Design review of a minibinder against a fibulin Ig-like domain protein

The target is a fibulin C-terminal Ig-like domain-containing protein from Clastoptera arizonana, possibly a single domain of it. The site is a stretch of strands and loops with aromatic, aliphatic and charged side chains, and the binder is a 63-residue, two-helix design.

Target sequence: MRGTYRCNSITCPSDYNRDKLHKNRCKRISMECREGDTECLRKPMSYSFHFITLVSNMTINGGALDLFTMRGPLWKSTTVNFNLELTSAQTPPTVDPATRNAFLLTTTAHNQCSIRLVQTLYGPQDIHLQLTMEFYYNGVYGGTTISKVSIFVSQYDF

Starting binder: MSDEEFERKMREAFRKIFRVFIKIQETDDEEEEKEYDKEFEELFEEADRIYEEYQEEKRRRRQ

Co-folded model of the target and the binder:
Amino acid sequence: MRGTYRCNSITCPSDYNRDKLHKNRCKRISMECREGDTECLRKPMSYSFHFITLVSNMTINGGALDLFTMRGPLWKSTTVNFNLELTSAQTPPTVDPATRNAFLLTTTAHNQCSIRLVQTLYGPQDIHLQLTMEFYYNGVYGGTTISKVSIFVSQYDF
Amino acid sequence: MSDEEFERKMREAFRKIFRVFIKIQETDDEEEEKEYDKEFEELFEEADRIYEEYQEEKRRRRQ
């Protein structure tokens, strides 16, 4: 039964605690801005960190594996834009590094998207993705959040 | 208000809204969640007010 494998017991960075309800992510850091600090208002509203462990050569039944789902706030006249970037893939020389094409970003509902794995990956490798969410209210830009997703692909099957 | 002031106010409002949104997602206490839900609604209603005020000013200037 696929979908029963989950990334558990992921160690959060020292400034973050593991989310009790979402074991594959850490608590977010919201960015506070001092009164009158307009440069701060241009920075992301929050950062979140998510850690996933995959096995090497995992079979992807159905053509895709859901890795991560992100949901923004829902309110009338609110829209979001999502962007996914691969920031690094670090491997030994004997392993082909993942490319951006291994990952598909799918908008699954208003203010919701999923990152899906669509190519087989081989380990060992450390993959770093960044998901950006831009929020708009009646077409007016409201802010940005950043989710950093770290994926470790084990060299062994589990 | 100016276009720049409007943009600043909306960014400030969204930053507050998102902070509360994160707390709603992270809490496992029903009473705490209810308080955050109320705050979330109040903050979005303030954003609605800022937007409507700006649109009214633009409408008056076109007359």

All structures and changes in binding described here are computed, not measured. Each trial mutates the incumbent, the best binder so far, and mutations carry forward only where stated.

Trial 1 combines p.Gln25Ile and p.Asp28Thr. Binder Gln25, in helix 1, hydrogen-bonds to target Arg28, and loop residue Asp28 forms a salt bridge with target Lys20. The predicted effect on binding is strongly unfavorable. No reliable complex emerges, perhaps because both polar links are removed together.

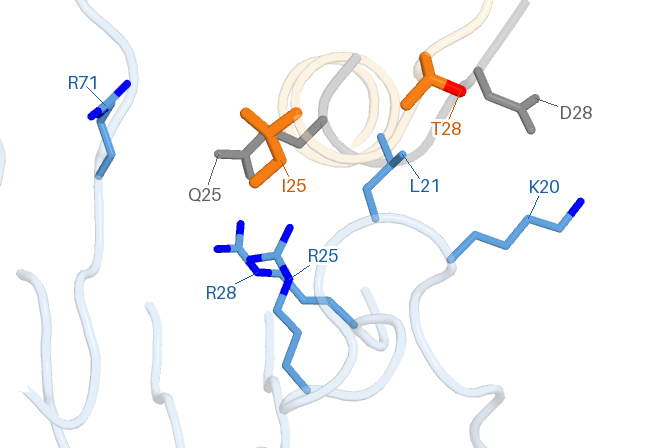
p.Gln25Ile and p.Asp28Thr overlaid on the incumbent's pose, with old side chains gray, new ones orange, and target Lys20, Arg28 and Arg71 blue. Dashes in these pictures mark polar contacts in a single prediction; a bond that most other predictions lack is treated as absent in the text.

Trial 2 changes the same two polar contacts with p.Gln25Asp and p.Asp28Ser. The complex is expected to be about as stable as before. Asp25 forms a salt bridge with target Arg71, while Ser28 finds no lasting partner, so one charge pair may replace another.

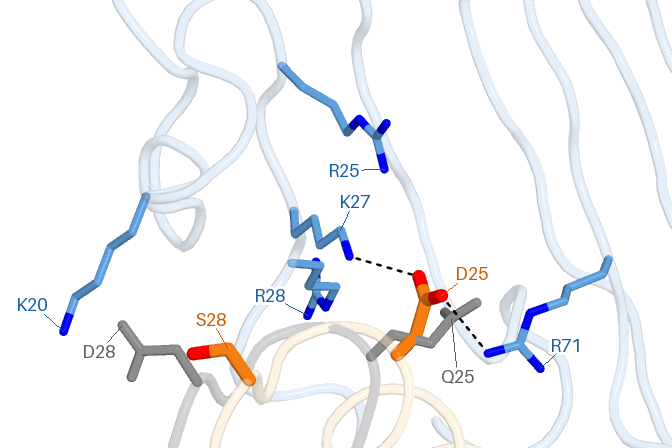
p.Gln25Asp and p.Asp28Ser near target Lys20, Arg28 and Arg71.

Trial 3 pairs p.Gln25Tyr, at the hydrogen bond to target Arg28, with p.Glu41Phe, where helix 2 grazes target Trp75. This variant is predicted to bind much worse. Phe41 rests on Trp75, but Tyr25 only brushes target Lys27. Binder Glu26 loses its contact with that lysine, and binder Arg15 its hydrogen bond to the target Leu41 backbone. The helix 1 losses seem to outweigh the added packing.

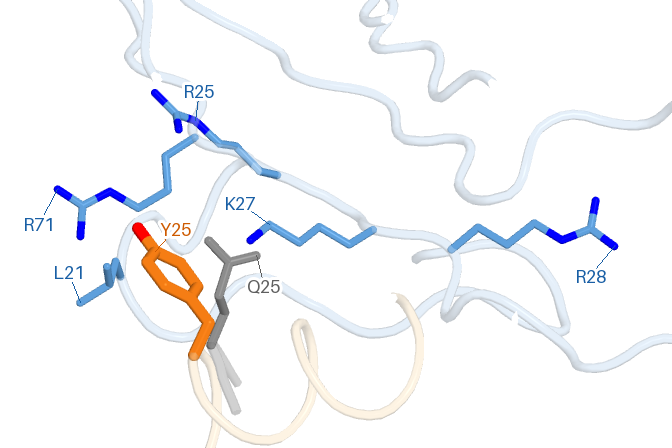
p.Gln25Tyr near target Lys27, Arg28 and Arg71.

Trial 4 alters helix 1 with p.Met10Asp and p.Arg19Lys, where the old residues lie against target Tyr137 and Glu32, respectively. The modelled grip is greatly loosened, and the binder cannot be placed with confidence. A carboxylate against an aromatic ring is a plausible cost, though the two effects are not separated.

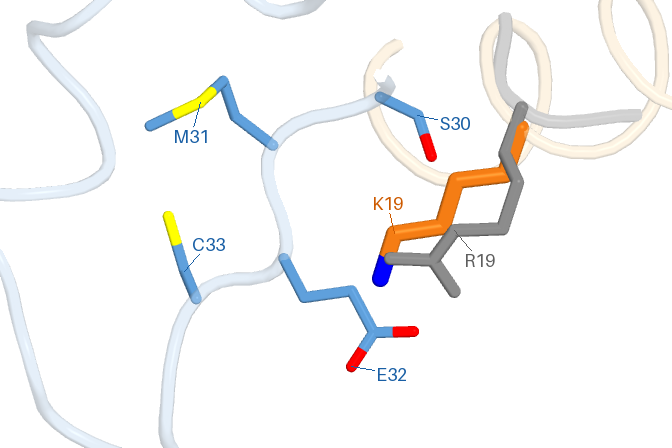
p.Arg19Lys overlaid on the incumbent's pose, near target Met31 and Glu32.

Trial 5 makes p.Phe6Leu and p.Phe21Val in helix 1. Phe6 touches target Val140, and Phe21 covers target Arg71, Gly72 and Pro73. In silico this looks like a major downgrade, with no dependable binding mode. The smaller side chains may fail to reach those surfaces.

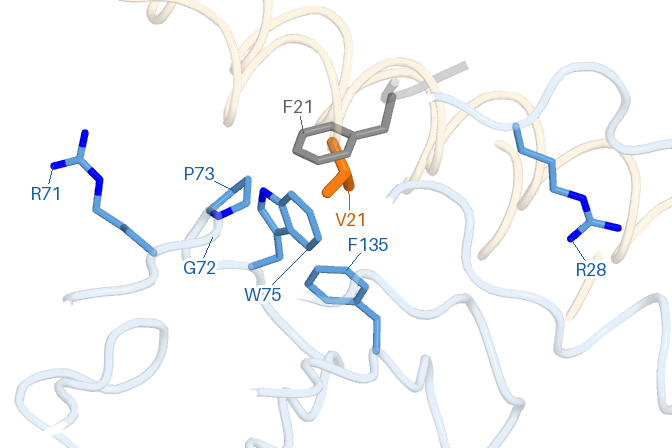
p.Phe21Val near target Arg71, Gly72 and Pro73.

Trial 6 joins p.Phe21Ser, over the target Pro73 loop, to p.Phe44Leu, where helix 2 meets target Trp75. The computed call is strongly unfavorable. The binder's position becomes uncertain, probably because both helices give up aromatic packing against one loop.

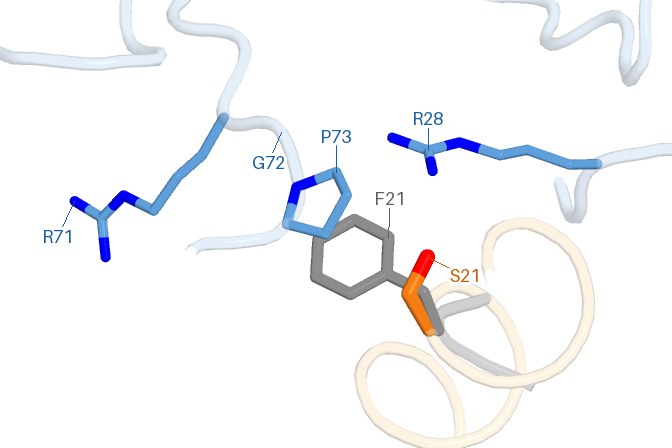
p.Phe21Ser overlaid on the incumbent's pose, near target Arg71, Gly72 and Pro73.

Trial 7 introduces p.Phe6Glu and p.Phe14Tyr. Phe6 contacts target Val140, while Phe14 sits against target Phe135, Tyr137 and Gly142. The complex is expected to be far less stable, and no trustworthy arrangement is found. A charge and a hydroxyl may be costly on this largely nonpolar surface.

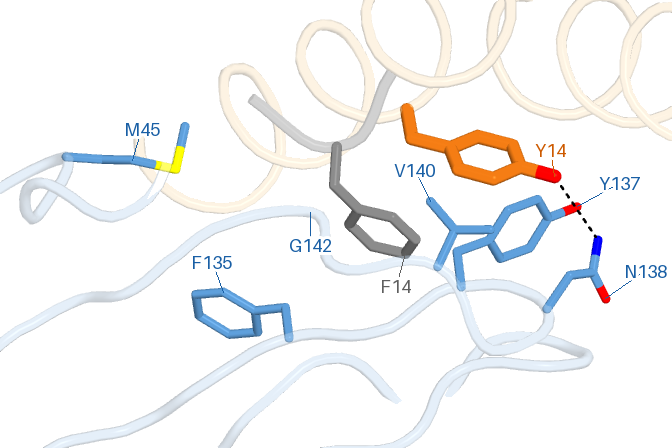
p.Phe14Tyr near target Phe135, Tyr137 and Gly142.

Trial 8 tests p.Arg11Asn and p.Ala47Arg. Binder Arg11 lies on target Tyr141, near the like charge of target Arg42, and Ala47 just reaches target Tyr137. Predicted binding is much worse, with no clear docking. Any relief of repulsion may be outweighed by lost packing or by crowding at position 47.

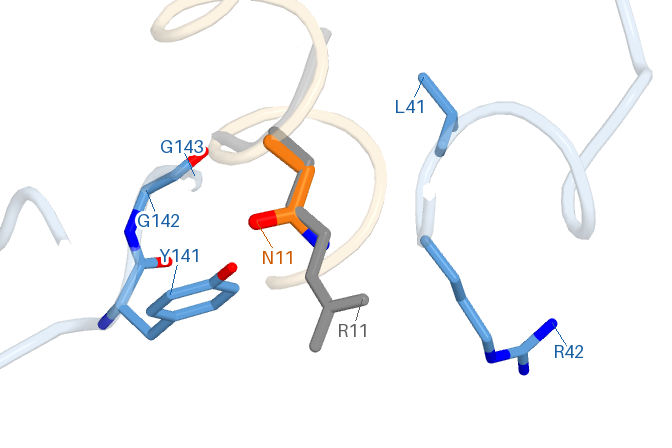
p.Arg11Asn overlaid on the incumbent's pose, near target Arg42 and Tyr141.

Trial 9 alters helix 2 with p.Asp48Ile and p.Tyr51Trp. Asp48 hydrogen-bonds to target Trp75 and Tyr137, and Tyr51 touches target Tyr137, Asn138 and Val140. The computed hold weakens sharply, leaving no reliable pose. Isoleucine's side chain cannot make those bonds, and the bulkier tryptophan may add to the cost.

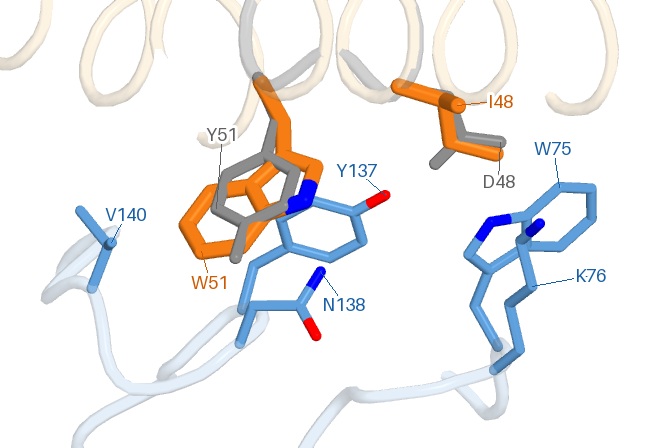
p.Asp48Ile and p.Tyr51Trp overlaid on the incumbent's pose, near target Trp75, Tyr137 and Asn138.

Trial 10 combines p.Phe6Met, beside target Val140, with p.Phe18Tyr. Phe18, in helix 1, nestles among target Met45, Ser46, Pro73, Phe135 and Thr145. The prediction is a large downgrade, without a convincing complex. Burying a hydroxyl in this mostly hydrophobic patch is one possible cause.

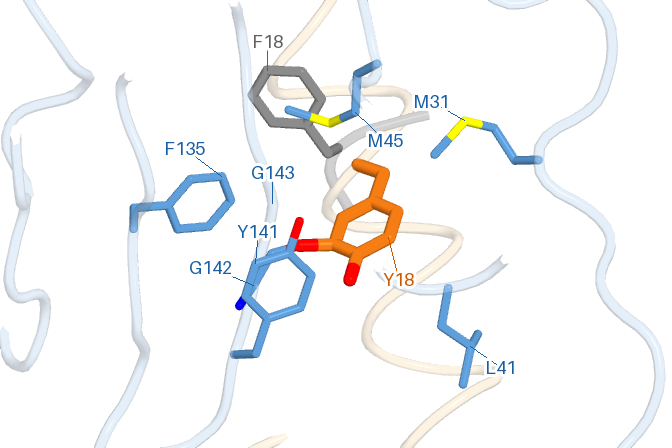
p.Phe18Tyr near target Met45 and Phe135.

Trial 11 makes p.Phe18Met in that same patch, along with p.Phe40Tyr, where helix 2 rests on target Pro73. The predicted effect is favorable, and both mutations enter the incumbent. Met18 lies against target Met45 and Phe135, and Tyr40 hydrogen-bonds to the backbone of target Leu74. The binder shifts, so that its Phe14 gains target Val140 and Tyr141 and its Arg15 trades packing on target Cys33 for Met31. Binder Phe6 and Glu12 leave target Val140 and Leu41. A flexible nonpolar side chain and a satisfied hydroxyl could each help, but neither is tested alone.

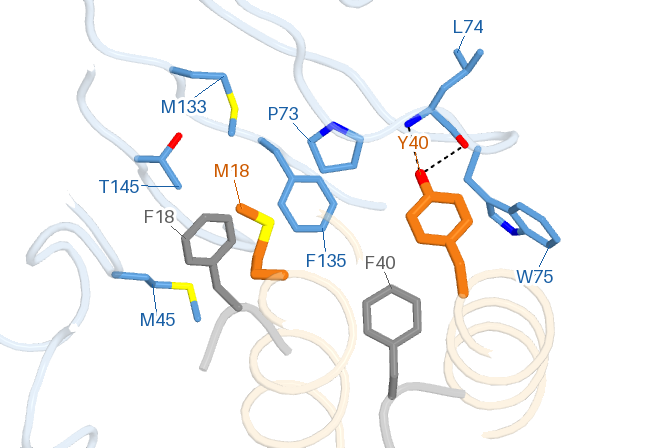
p.Phe18Met and p.Phe40Tyr near target Met45, Pro73, Leu74 and Phe135.

Trial 12 introduces p.Phe14Leu and p.Glu41Lys. Phe14 now touches target Phe135, Tyr137, Val140, Tyr141 and Gly142, and Glu41 leans on target Trp75. The complex is expected to be more stable, and this variant becomes the incumbent. Leu14 keeps all those partners except Tyr141, and Lys41 stays on Trp75. Binder Met10, Ile17 and Met18 gain target Val140, Phe135 and Met133, respectively. The smaller leucine may let helix 1 settle closer, although the lysine could also contribute.

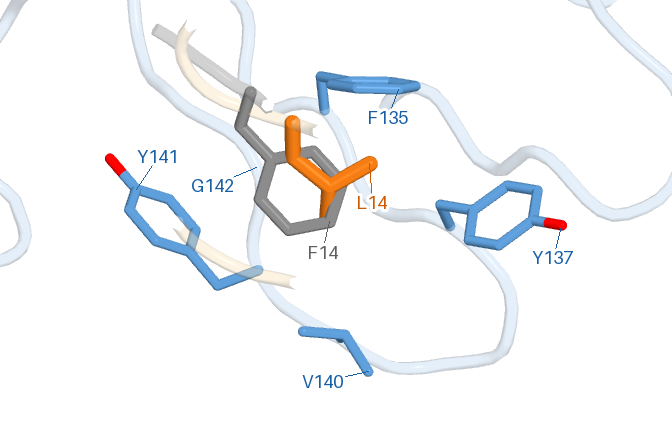
p.Phe14Leu near target Phe135, Tyr137 and Val140.

Trial 13 tests p.Arg15Lys and p.Phe21Leu. Arg15 contacts target Met31, and Phe21 covers target Gly72 and Pro73. The variant is predicted to bind worse. Yet both new residues keep those partners, Lys15 adds a hydrogen bond to the Met31 backbone, and binder Asp48 gains packing against target Trp75. The contacts do not explain the decline.

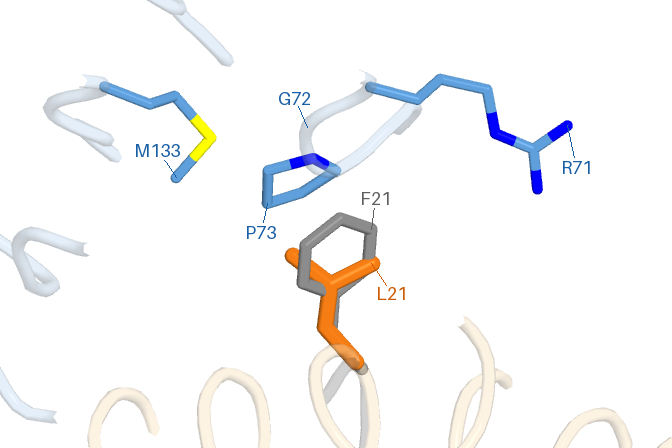
p.Phe21Leu near target Gly72 and Pro73.

Trial 14 makes p.Ala47Glu and p.Tyr51Ala. Both old residues touch target Tyr137, and Tyr51 also meets target Asn138. The modelled grip is much looser, and the binder has no assured placement. Adding a charge beside Tyr137 while stripping away a ring probably spoils the packing there.

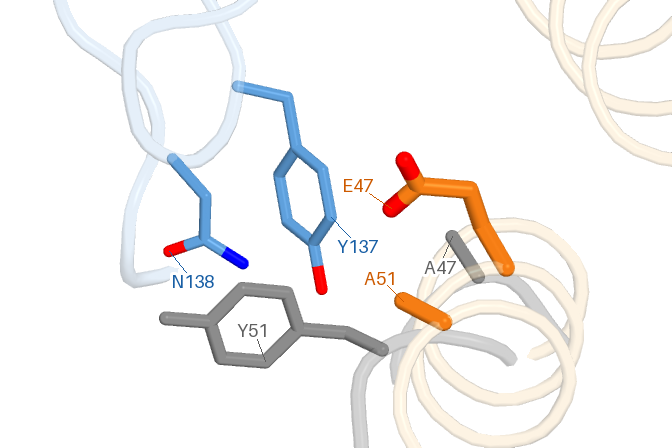
p.Ala47Glu and p.Tyr51Ala near target Tyr137 and Asn138.

Trial 15 pairs p.Leu14Tyr, on the patch around target Phe135, with p.Asp48Glu, at the hydrogen bonds to target Trp75 and Tyr137. In silico this is a severe downgrade that yields no credible pose. Tyrosine may again be too large or polar at position 14, and glutamate may overshoot the bonding geometry.

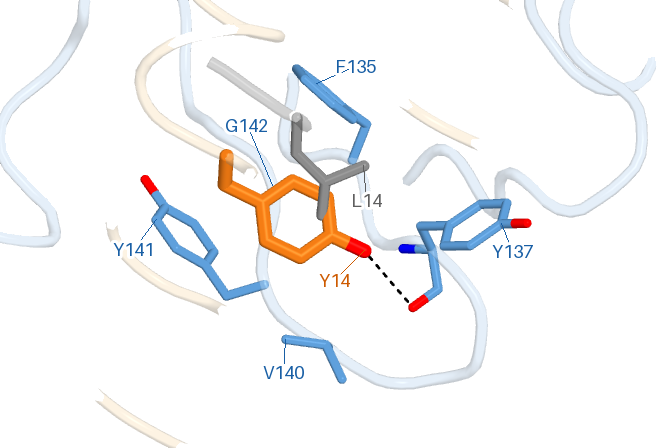
p.Leu14Tyr near target Phe135, Tyr137 and Gly142.

Trial 16 combines p.Glu26Asp and p.Glu45Met. Binder Glu26 forms salt bridges with target Arg25 and Lys27 and a backbone hydrogen bond to target His22, while Glu45 rests on target Trp75. The computed call is neutral, and the incumbent stays. The new residues preserve these contacts, and binder Ile22 gains target Arg25, but Asp26 sits near the like charge of target Asp19. Small gains and costs may cancel.

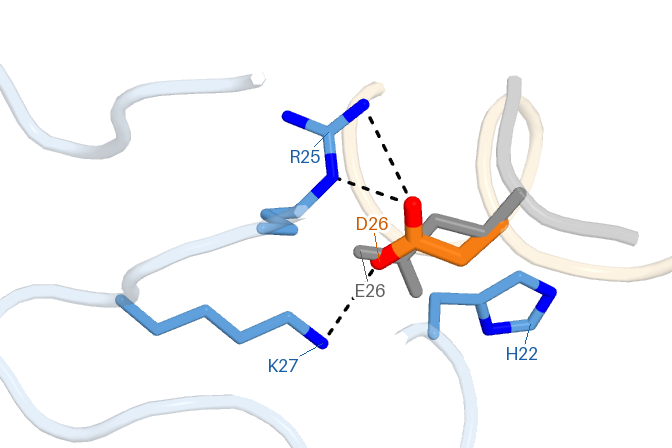
p.Glu26Asp near target His22, Arg25 and Lys27.

Trial 17 introduces p.Met10Trp and p.Asp48Lys. Met10 lies on target Tyr137 and Val140, and Asp48 bonds to target Trp75 and Tyr137. The complex is expected to be far less stable, and its geometry is unresolved. Lysine's side chain cannot accept hydrogen bonds, and tryptophan may crowd the neighboring patch.

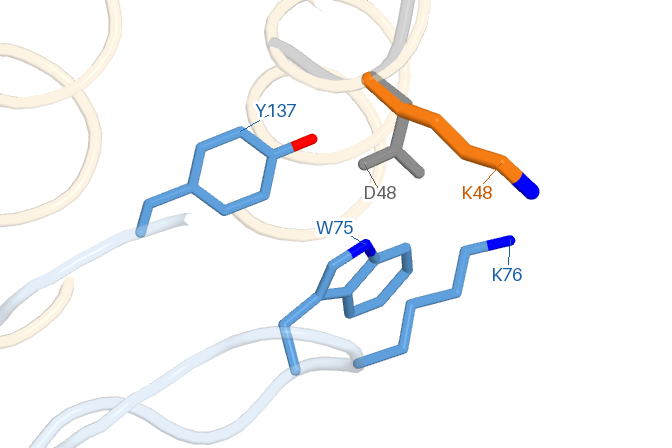
p.Asp48Lys overlaid on the incumbent's pose, near target Trp75, Lys76 and Tyr137.

Trial 18 tests p.Arg11Pro and p.Asp48Pro. Arg11 now only grazes target Leu41, while Asp48 links target Trp75 and Tyr137. Predicted binding is much worse. Pro11 brushes target Tyr141, and Pro48 touches Tyr137 without the hydrogen bonds. Binder Ile17 gains Trp75, but Tyr40 loses its bond to target Leu74, and Lys41 and Phe44 lose target Trp75 and Pro73, respectively. The prolines probably also distort the helices.

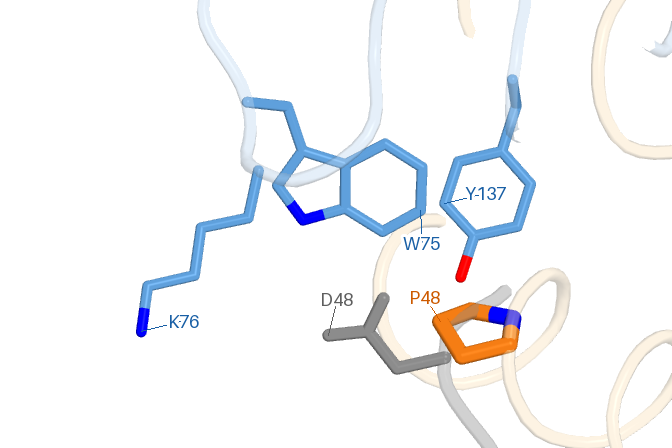
p.Asp48Pro near target Trp75 and Tyr137.

The best design comes from trial 12 and carries p.Phe14Leu, p.Phe18Met, p.Phe40Tyr and p.Glu41Lys. It is predicted to bind far better than the starting binder, with a confidently modelled interface.

Final binder: MSDEEFERKMREALRKIMRVFIKIQETDDEEEEKEYDKEYKELFEEADRIYEEYQEEKRRRRQ

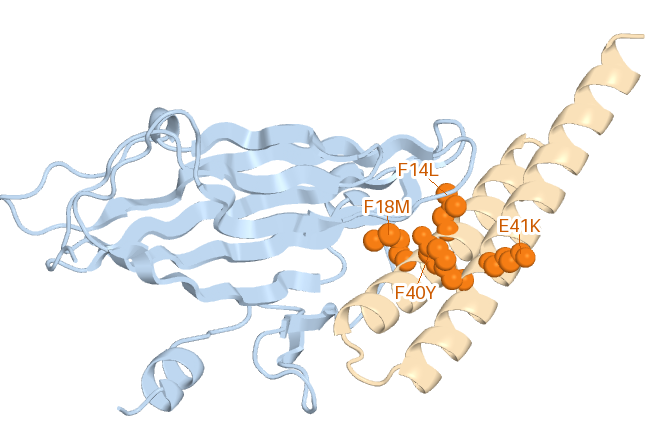
The final complex, with the target pale blue, the binder pale orange and the side chains that differ from the start as orange spheres.

The predictions favor a nonpolar helix 1 face, with binder Met10, Leu14, Ile17 and Met18 covering target Met45, Met133, Phe135, Tyr137 and Val140, and Phe21 over target Gly72 and Pro73. On helix 2 they favor Tyr40 bonding to the target Leu74 backbone, Asp48 bridging target Trp75 and Tyr137, and Phe44, Ala47 and Tyr51 packed around Tyr137. The target's basic edge suits glutamine or aspartate at binder position 25 and either acid at 26, while positions 41 and 45 accept more than one long side chain against target Trp75.

The predictions disfavor tyrosine at binder position 14 or 18, smaller residues at 21, bulky hydrophobic ones at 25, large charged ones at 47, prolines in the helices and every tested replacement of Asp48. Because the mutations come in pairs, each of these preferences remains an inference.